A nanobody against an Erwinia ClpX zinc finger protein

The target was a ClpX C4-type zinc finger family protein from Erwinia.

Target sequence: MINSETKQWHCDFCKVSNREVARMIVARDGAAICNNCVAICMNTLIEEIQGEANLNCFSADSKQVKS

Starting nanobody, numbered sequentially along the chain: QVQLVESGGGLVQPGGSLRLSCAASGSISGVSDTGWYRQAPGKQRELVAHIDFRGDTYYADSVKGRFTISRDNAKNTVYLQMNSLKPEDTAVYYCNEDRGEPVGDLGVVRDGNESWGQGTQVTVSS

Co-folded model of the target and the binder:
Amino acid sequence: MINSETKQWHCDFCKVSNREVARMIVARDGAAICNNCVAICMNTLIEEIQGEANLNCFSADSKQVKS
Amino acid sequence: QVQLVESGGGLVQPGGSLRLSCAASGSISGVSDTGWYRQAPGKQRELVAHIDFRGDTYYADSVKGRFTISRDNAKNTVYLQMNSLKPEDTAVYYCNEDRGEPVGDLGVVRDGNESWGQGTQVTVSS
Repeated sequence: MINSETKQWHCDFCKVSNREVARMIVARDGAAICNNCVAICMNTLIEEIQGEANLNCFSADSKQVKS
Repeated sequence: QVQLVESGGGLVQPGGSLRLSCAASGSISGVSDTGWYRQAPGKQRELVAHIDFRGDTYYADSVKGRFTISRDNAKNTVYLQMNSLKPEDTAVYYCNEDRGEPVGDLGVVRDGNESWGQGTQVTVSS
């Protein structure tokens, strides 16, 4: 989103300005996410998907707990 | 790339009016955030007025009530209507834009990829 004090694009996840990151992805409605947070989001979903896969395998054999 | 061209500056008497235009050209798409700045001789550049992609506006206290920023998306142009001009308003006026360059349905704003106009002189004197 555009920040009212800085008048710059700020990441809606980590709040850093477009001037402090290499890339800011912006949507037509004004939502914004920086390249660092995109990487974090991708890794978060990978971990969540892997946890679901382990639970499906676990339902056949044994329990594993993932955070 | 986006190029910005300011126009509408000139010499005007105190109490007069001018309308500045900031016309964007080139790869025009996505959303934009546009500010008008001014720099008087021997002073630092200051933000005068700003309009974000939602149409929300900001004005410096020194111009509030006298200046109005607006946008015409069909013309890719941002205007600064300056009324009740004072000698203190004498400066070179610059427009600045942060625009997301289109990539598919989204835009990408890169570090150091803001656009500035060349500036237009506004002189308020009798």

All structures and binding effects here were computed, and none should be taken as an experimental result.

1. Versus the starting design, our first incumbent, the CDR3 mutant Arg110Pro was predicted to bind worse. The binder's Arg110 had rested against the target's Arg23, an awkward pairing of positive charges. Proline removed that charge, but the mutant could not be placed reliably on the target. Proline also restricts the backbone and has no amide hydrogen to donate, which may have outweighed any relief.

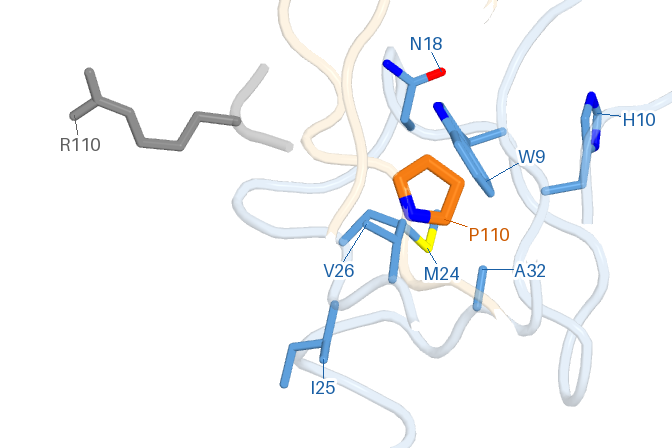
Arg110Pro, laid onto the earlier design's pose near target Trp9, Met24 and Val26, with the old side chain gray, the new one orange and target residues blue. These views use one predicted model apiece and draw its polar contacts as dashes; the text goes by what most predictions agree on, which may be fewer bonds.

2. In this binder, Asn96Val reduced predicted binding. Asn96, at the base of CDR3, had only grazed the target's Arg19, and with valine no dependable pose emerged. So faint a contact hardly explained the loss, though a polar amide plausibly suited the neighborhood of an arginine better than a greasy branch did.

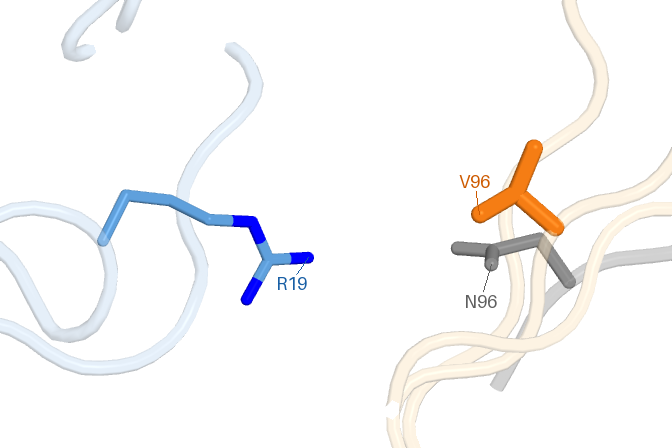
Asn96Val, shown with the target's Arg19.

3. Against the incumbent, Asp33Arg likely lost on binding, according to the prediction. The CDR1 aspartate had leaned on the target's Ile2, whereas the arginine mutant found no convincing position. The change reversed the charge and lengthened the side chain, and either could have been at fault.

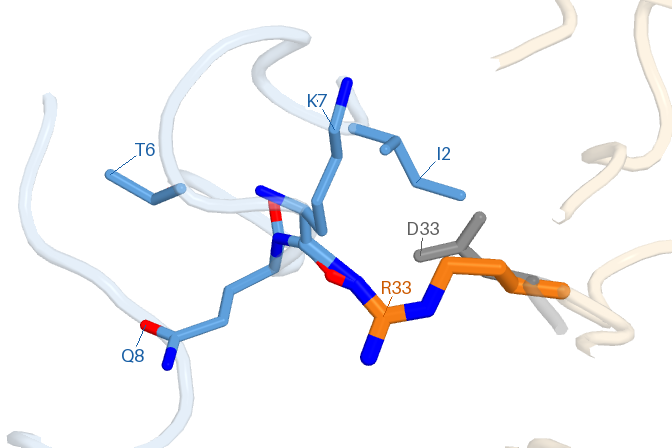
Asp33Arg, shown with the target's Ile2, Thr6, Lys7 and Gln8.

4. The next mutant, Asp98Phe, brought a predicted loss of affinity. Asp98 in CDR3 had formed a salt bridge with the target's Arg19. An uncharged ring could not replace that pairing, and the placement of the binder became uncertain, suggesting that the bridge helped anchor the loop.

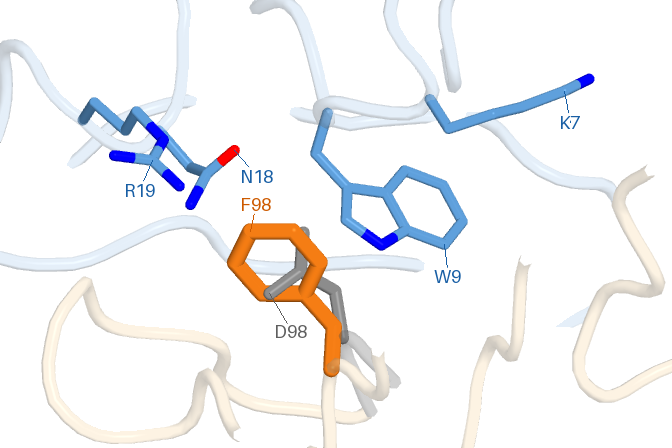
Asp98Phe, shown with the target's Lys7, Trp9, Asn18 and Arg19.

5. Against the target, Glu114Tyr made for a far better predicted binder, and it became the incumbent. Glu114, late in CDR3, had also formed a salt bridge with the target's Arg19, while the tyrosine made no lasting contact. The gains lay elsewhere: the binder's Asp98 acquired a hydrogen bond to target Asn18, and its Asp111 packed against target Arg19 and formed a salt bridge with it. The benefit therefore seemed indirect, perhaps from the loop settling differently.

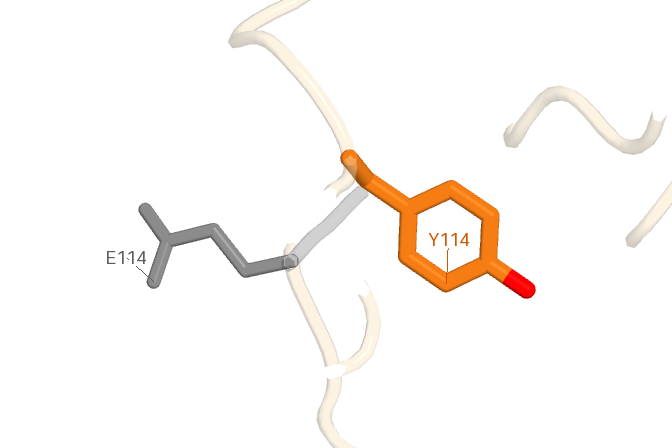
Glu114Tyr, with the old binder laid onto the new pose and no target residue near enough to draw.

6. The Arg110Phe mutant's modelled grip was tighter than the incumbent's, so it took over, carrying Tyr114 with it. Where the binder's arginine had faced the like charge of target Arg23, phenylalanine packed on target Trp9 and Val26 and made a backbone hydrogen bond with Met24. The binder's Val108 replaced Gly107 as backbone partner to target Val26, its Val109 now lay against target Arg23 and Ile25, and its Leu106 let go of target Ile25 and Ala27. CDR3 had apparently slid by one residue along the target's strand. Seating a ring on a hydrophobic patch while relieving repulsion was a plausible source of the gain.

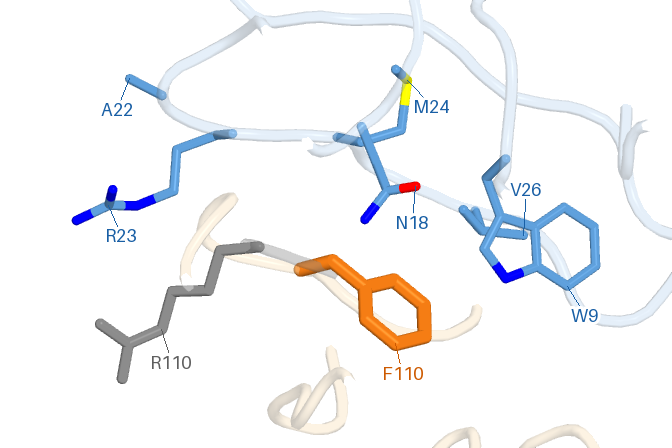
Arg110Phe, shown with the target's Trp9, Arg23, Met24 and Val26.

7. Versus the incumbent, Thr57Ile was predicted to bind about equally well and was not kept. Neither threonine nor isoleucine at this CDR2 position stayed in touch with the target, so the extra hydrophobicity presumably had nothing to work on.

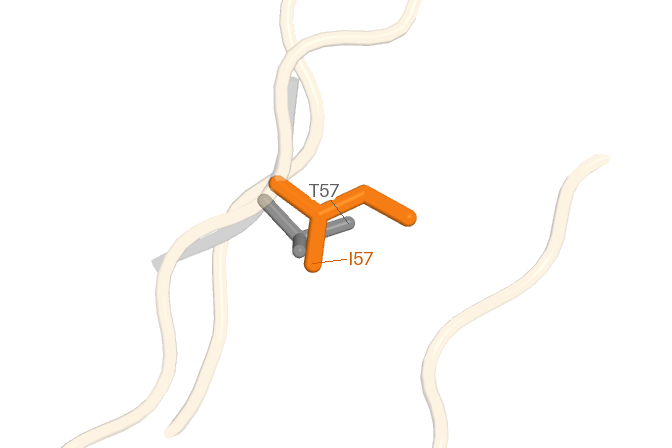
Thr57Ile, with no target residue near enough to draw.

8. In this binder, the reversal Tyr114Glu did not appreciably alter predicted binding, and tyrosine stayed. By now the binder's Tyr114 was packing on the target's Arg19. Glutamate kept that packing and added a salt bridge, but hydrogen bonds from binder Asn96 to target Arg19 and from binder Asp98 to target Asn18 disappeared. These effects may have cancelled. Tyrosine's large earlier advantage evidently depended on context, since it was no longer seen once Phe110 was present.

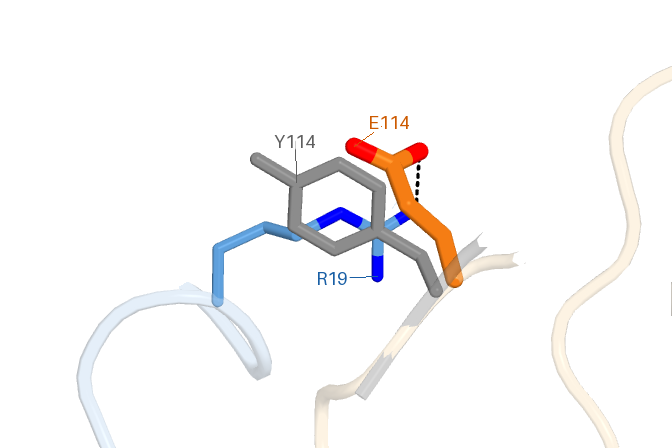
Tyr114Glu, shown with the target's Arg19.

9. Against the incumbent, Leu106Phe came out as a likely tie on predicted binding, and leucine remained. This CDR3 leucine had only skimmed the target's Val26, Ala27 and Arg28. Phenylalanine made a backbone hydrogen bond with Arg28, but such a bond does not use the ring, and the larger side chain apparently found nothing useful to fill.

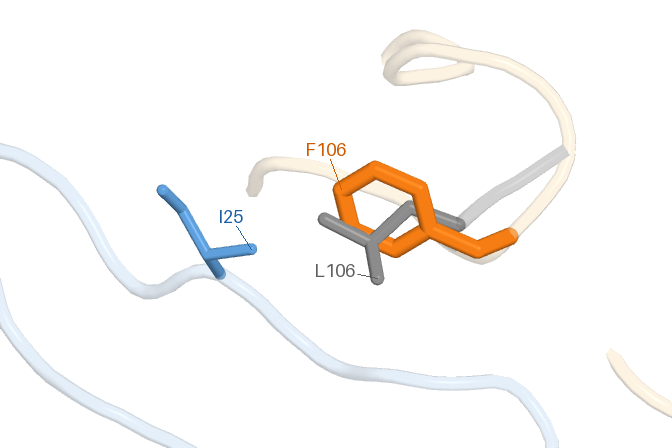
Leu106Phe, shown with the target's Ile25.

10. For Asp33Glu, the prediction was a loss of affinity. In the incumbent, the binder's Asp33 was hydrogen bonded to the target's Trp9. Glutamate preserved the bond and even added packing on that tryptophan, so the contacts did not account for the result. Both replacements tried here were longer than aspartate, hinting that a short side chain fitted best.

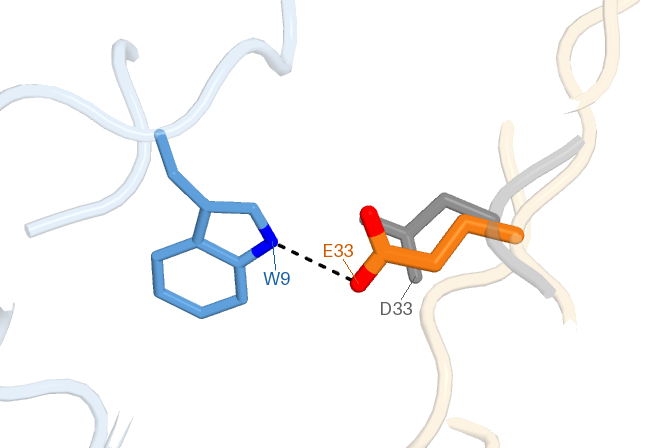
Asp33Glu, shown with the target's Trp9.

11. Against the target, Asp98Glu made for a worse binder in the prediction. The binder's aspartate had engaged both target Asn18 and target Arg19; glutamate held the hydrogen bond to Asn18 but lost the salt bridge to Arg19. That arginine also gave up its hydrogen bond with the binder's Asn96 and gained one with Tyr114. Taken with the phenylalanine mutant, this suggested that position 98 needed the right reach as well as a negative charge.

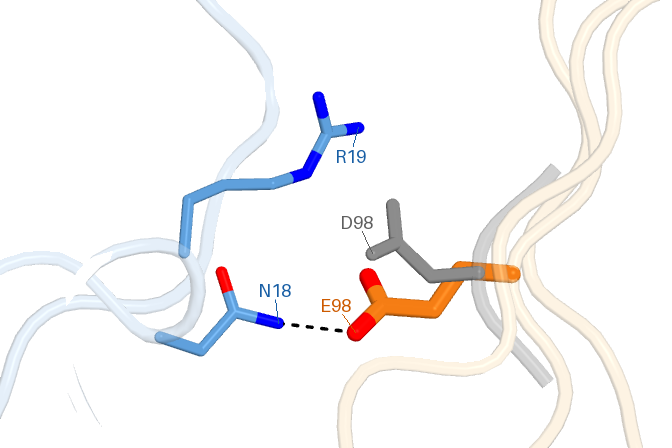
Asp98Glu, shown with the target's Asn18 and Arg19.

12. The Gly112Val mutant's computed grip was looser than the incumbent's. This CDR3 glycine had lightly brushed the target's Asn18, Arg19, Val21 and Ala22. Valine packed on Arg19 and Val21 and made a backbone hydrogen bond to Ala22, which looked like progress. The cost was not visible in the contacts, but glycine allows backbone angles that a branched residue resists, and the loop may have needed them.

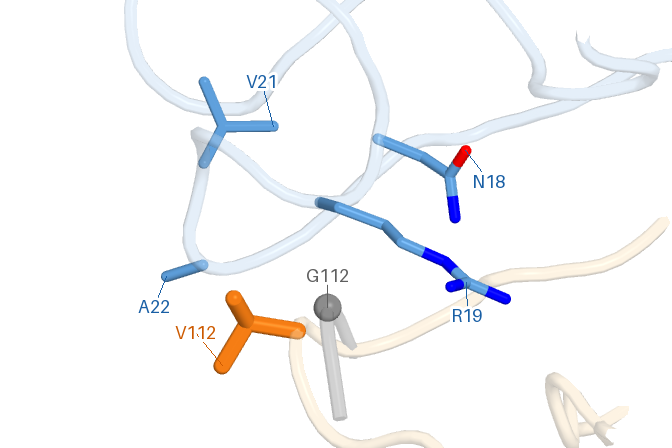
Gly112Val, shown with the target's Asn18, Arg19, Val21 and Ala22.

13. Versus the incumbent, Arg54Pro was predicted to bind far worse. Arg54 in CDR2 had made only glancing contact with the target's Trp9, Arg28, Asp29 and Gly30, and proline had no steady contact at all. Losing so little seemed insufficient for so large a drop. Proline may have distorted the loop carrying the binder's neighboring Phe53, which packed on the target in the incumbent.

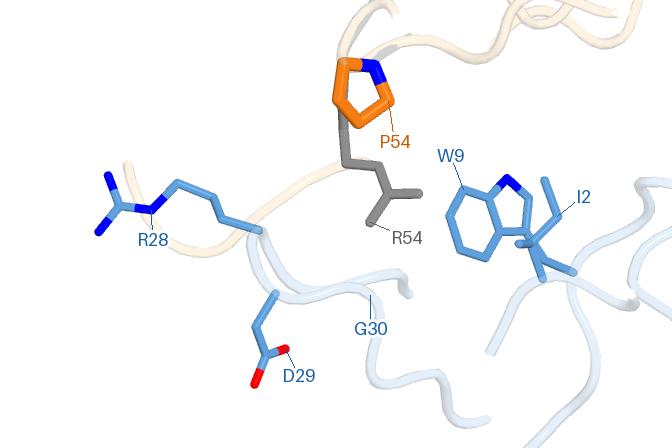
Arg54Pro, shown with the target's Trp9, Arg28, Asp29 and Gly30.

14. In this binder, Gly112Tyr reduced predicted binding. In place of glycine's light touches, tyrosine packed on the target's Arg19 and formed a backbone hydrogen bond with its Ala22. A small branched side chain and a large aromatic one had now both added contacts and both lost, supporting the inference that glycine's flexibility or small size mattered here.

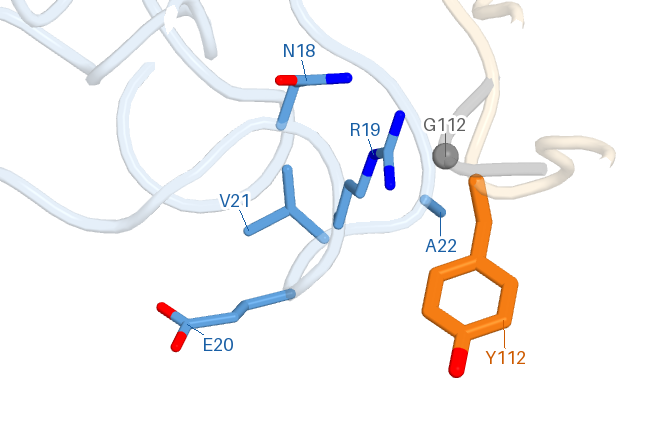
Gly112Tyr, shown with the target's Asn18, Arg19, Val21 and Ala22.

15. Against the incumbent, Arg54Thr was a likely loser on computed binding. Of the target residues that the binder's arginine had skirted, threonine just reached Arg28. Since threonine also lost, proline's rigidity was probably not the whole story. Arginine's length, or its positive charge near the target's Asp29, may have helped, although no salt bridge was seen.

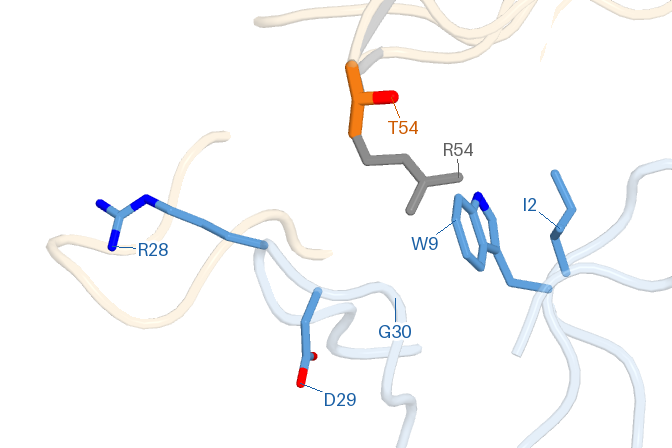
Arg54Thr, shown with the target's Trp9, Arg28, Asp29 and Gly30.

16. With Phe53Glu came a large predicted loss of affinity. The CDR2 phenylalanine had packed on the target's Trp9 and Val26, the same patch covered by the binder's Phe110. Glutamate scarcely reached Trp9 and no longer met Val26. A charged group is costly to strip of water and probably made a poor cover for this nonpolar surface.

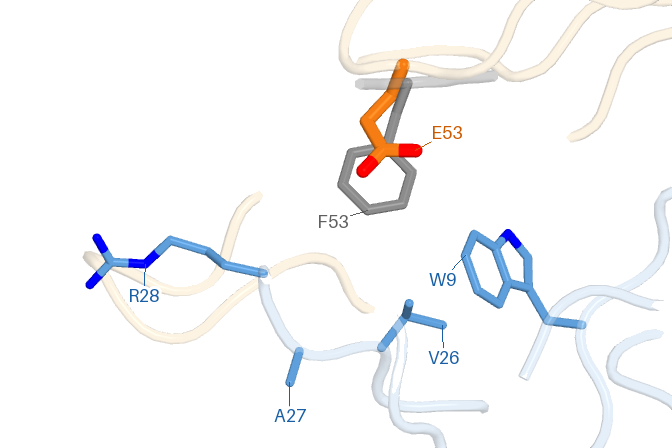
Phe53Glu, shown with the target's Trp9, Val26, Ala27 and Arg28.

17. Against the target, Phe110Pro made for a far worse predicted binder. The binder's Phe110 had supplied packing on target Trp9 and Val26 and a backbone hydrogen bond with target Met24; with proline, no trustworthy pose was found. Proline had now lost against both arginine and phenylalanine here, consistent with a stretch of CDR3 that had to lie along the target's strand.

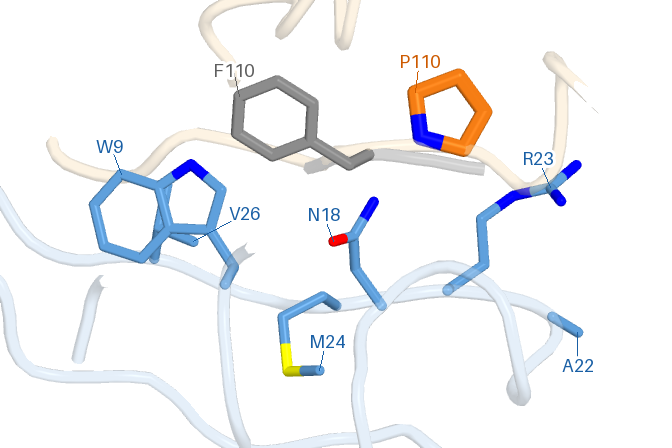
Phe110Pro, shown with the target's Trp9, Arg23, Met24 and Val26.

The best design overall was the incumbent from mutant 6, carrying Glu114Tyr and Arg110Phe. It was predicted to bind far better than the starting nanobody, with moderate confidence in the modelled interface.

Final sequence: QVQLVESGGGLVQPGGSLRLSCAASGSISGVSDTGWYRQAPGKQRELVAHIDFRGDTYYADSVKGRFTISRDNAKNTVYLQMNSLKPEDTAVYYCNEDRGEPVGDLGVVFDGNYSWGQGTQVTVSS

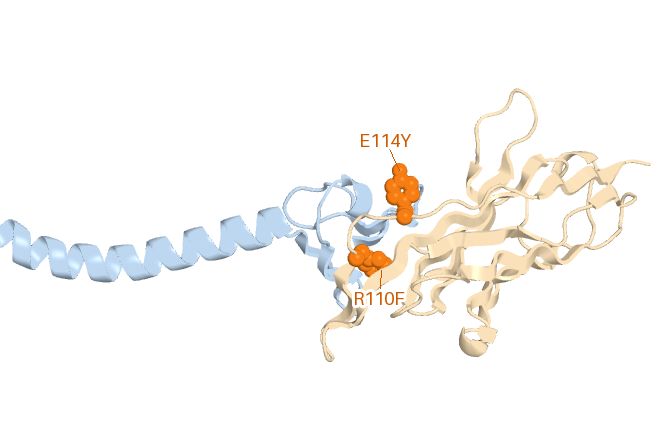
The whole final complex, with the target pale blue, the binder pale orange and the side chains that differ from the start as orange spheres.

So what did this target want? The predictions favored aromatic rings at binder positions 53 and 110, covering the target's Trp9 and Val26, with a short aspartate at binder position 33 hydrogen bonding to that tryptophan. They favored a CDR3 able to pair along the target's strand, binder Val108 with target Val26 and binder Phe110 with target Met24, while binder Val109 rested on target Arg23 and Ile25. Around the target's Asn18 and Arg19, they favored the binder's Asp98 and Asn96, with glycine left at 112. Arginine was preferred at binder position 54, whereas position 114 accepted tyrosine or glutamate once Phe110 was in place, and 57 and 106 tolerated the changes tried. The binder's Leu47, His50 and Tyr58 packed on the target's Lys7 but were never varied.

The predictions argued against proline at binder positions 54 and 110, charge at 53, a positive residue facing the target's Arg23, longer side chains at 33 and 98, and added bulk at 112, even when a change appeared to bring new contacts.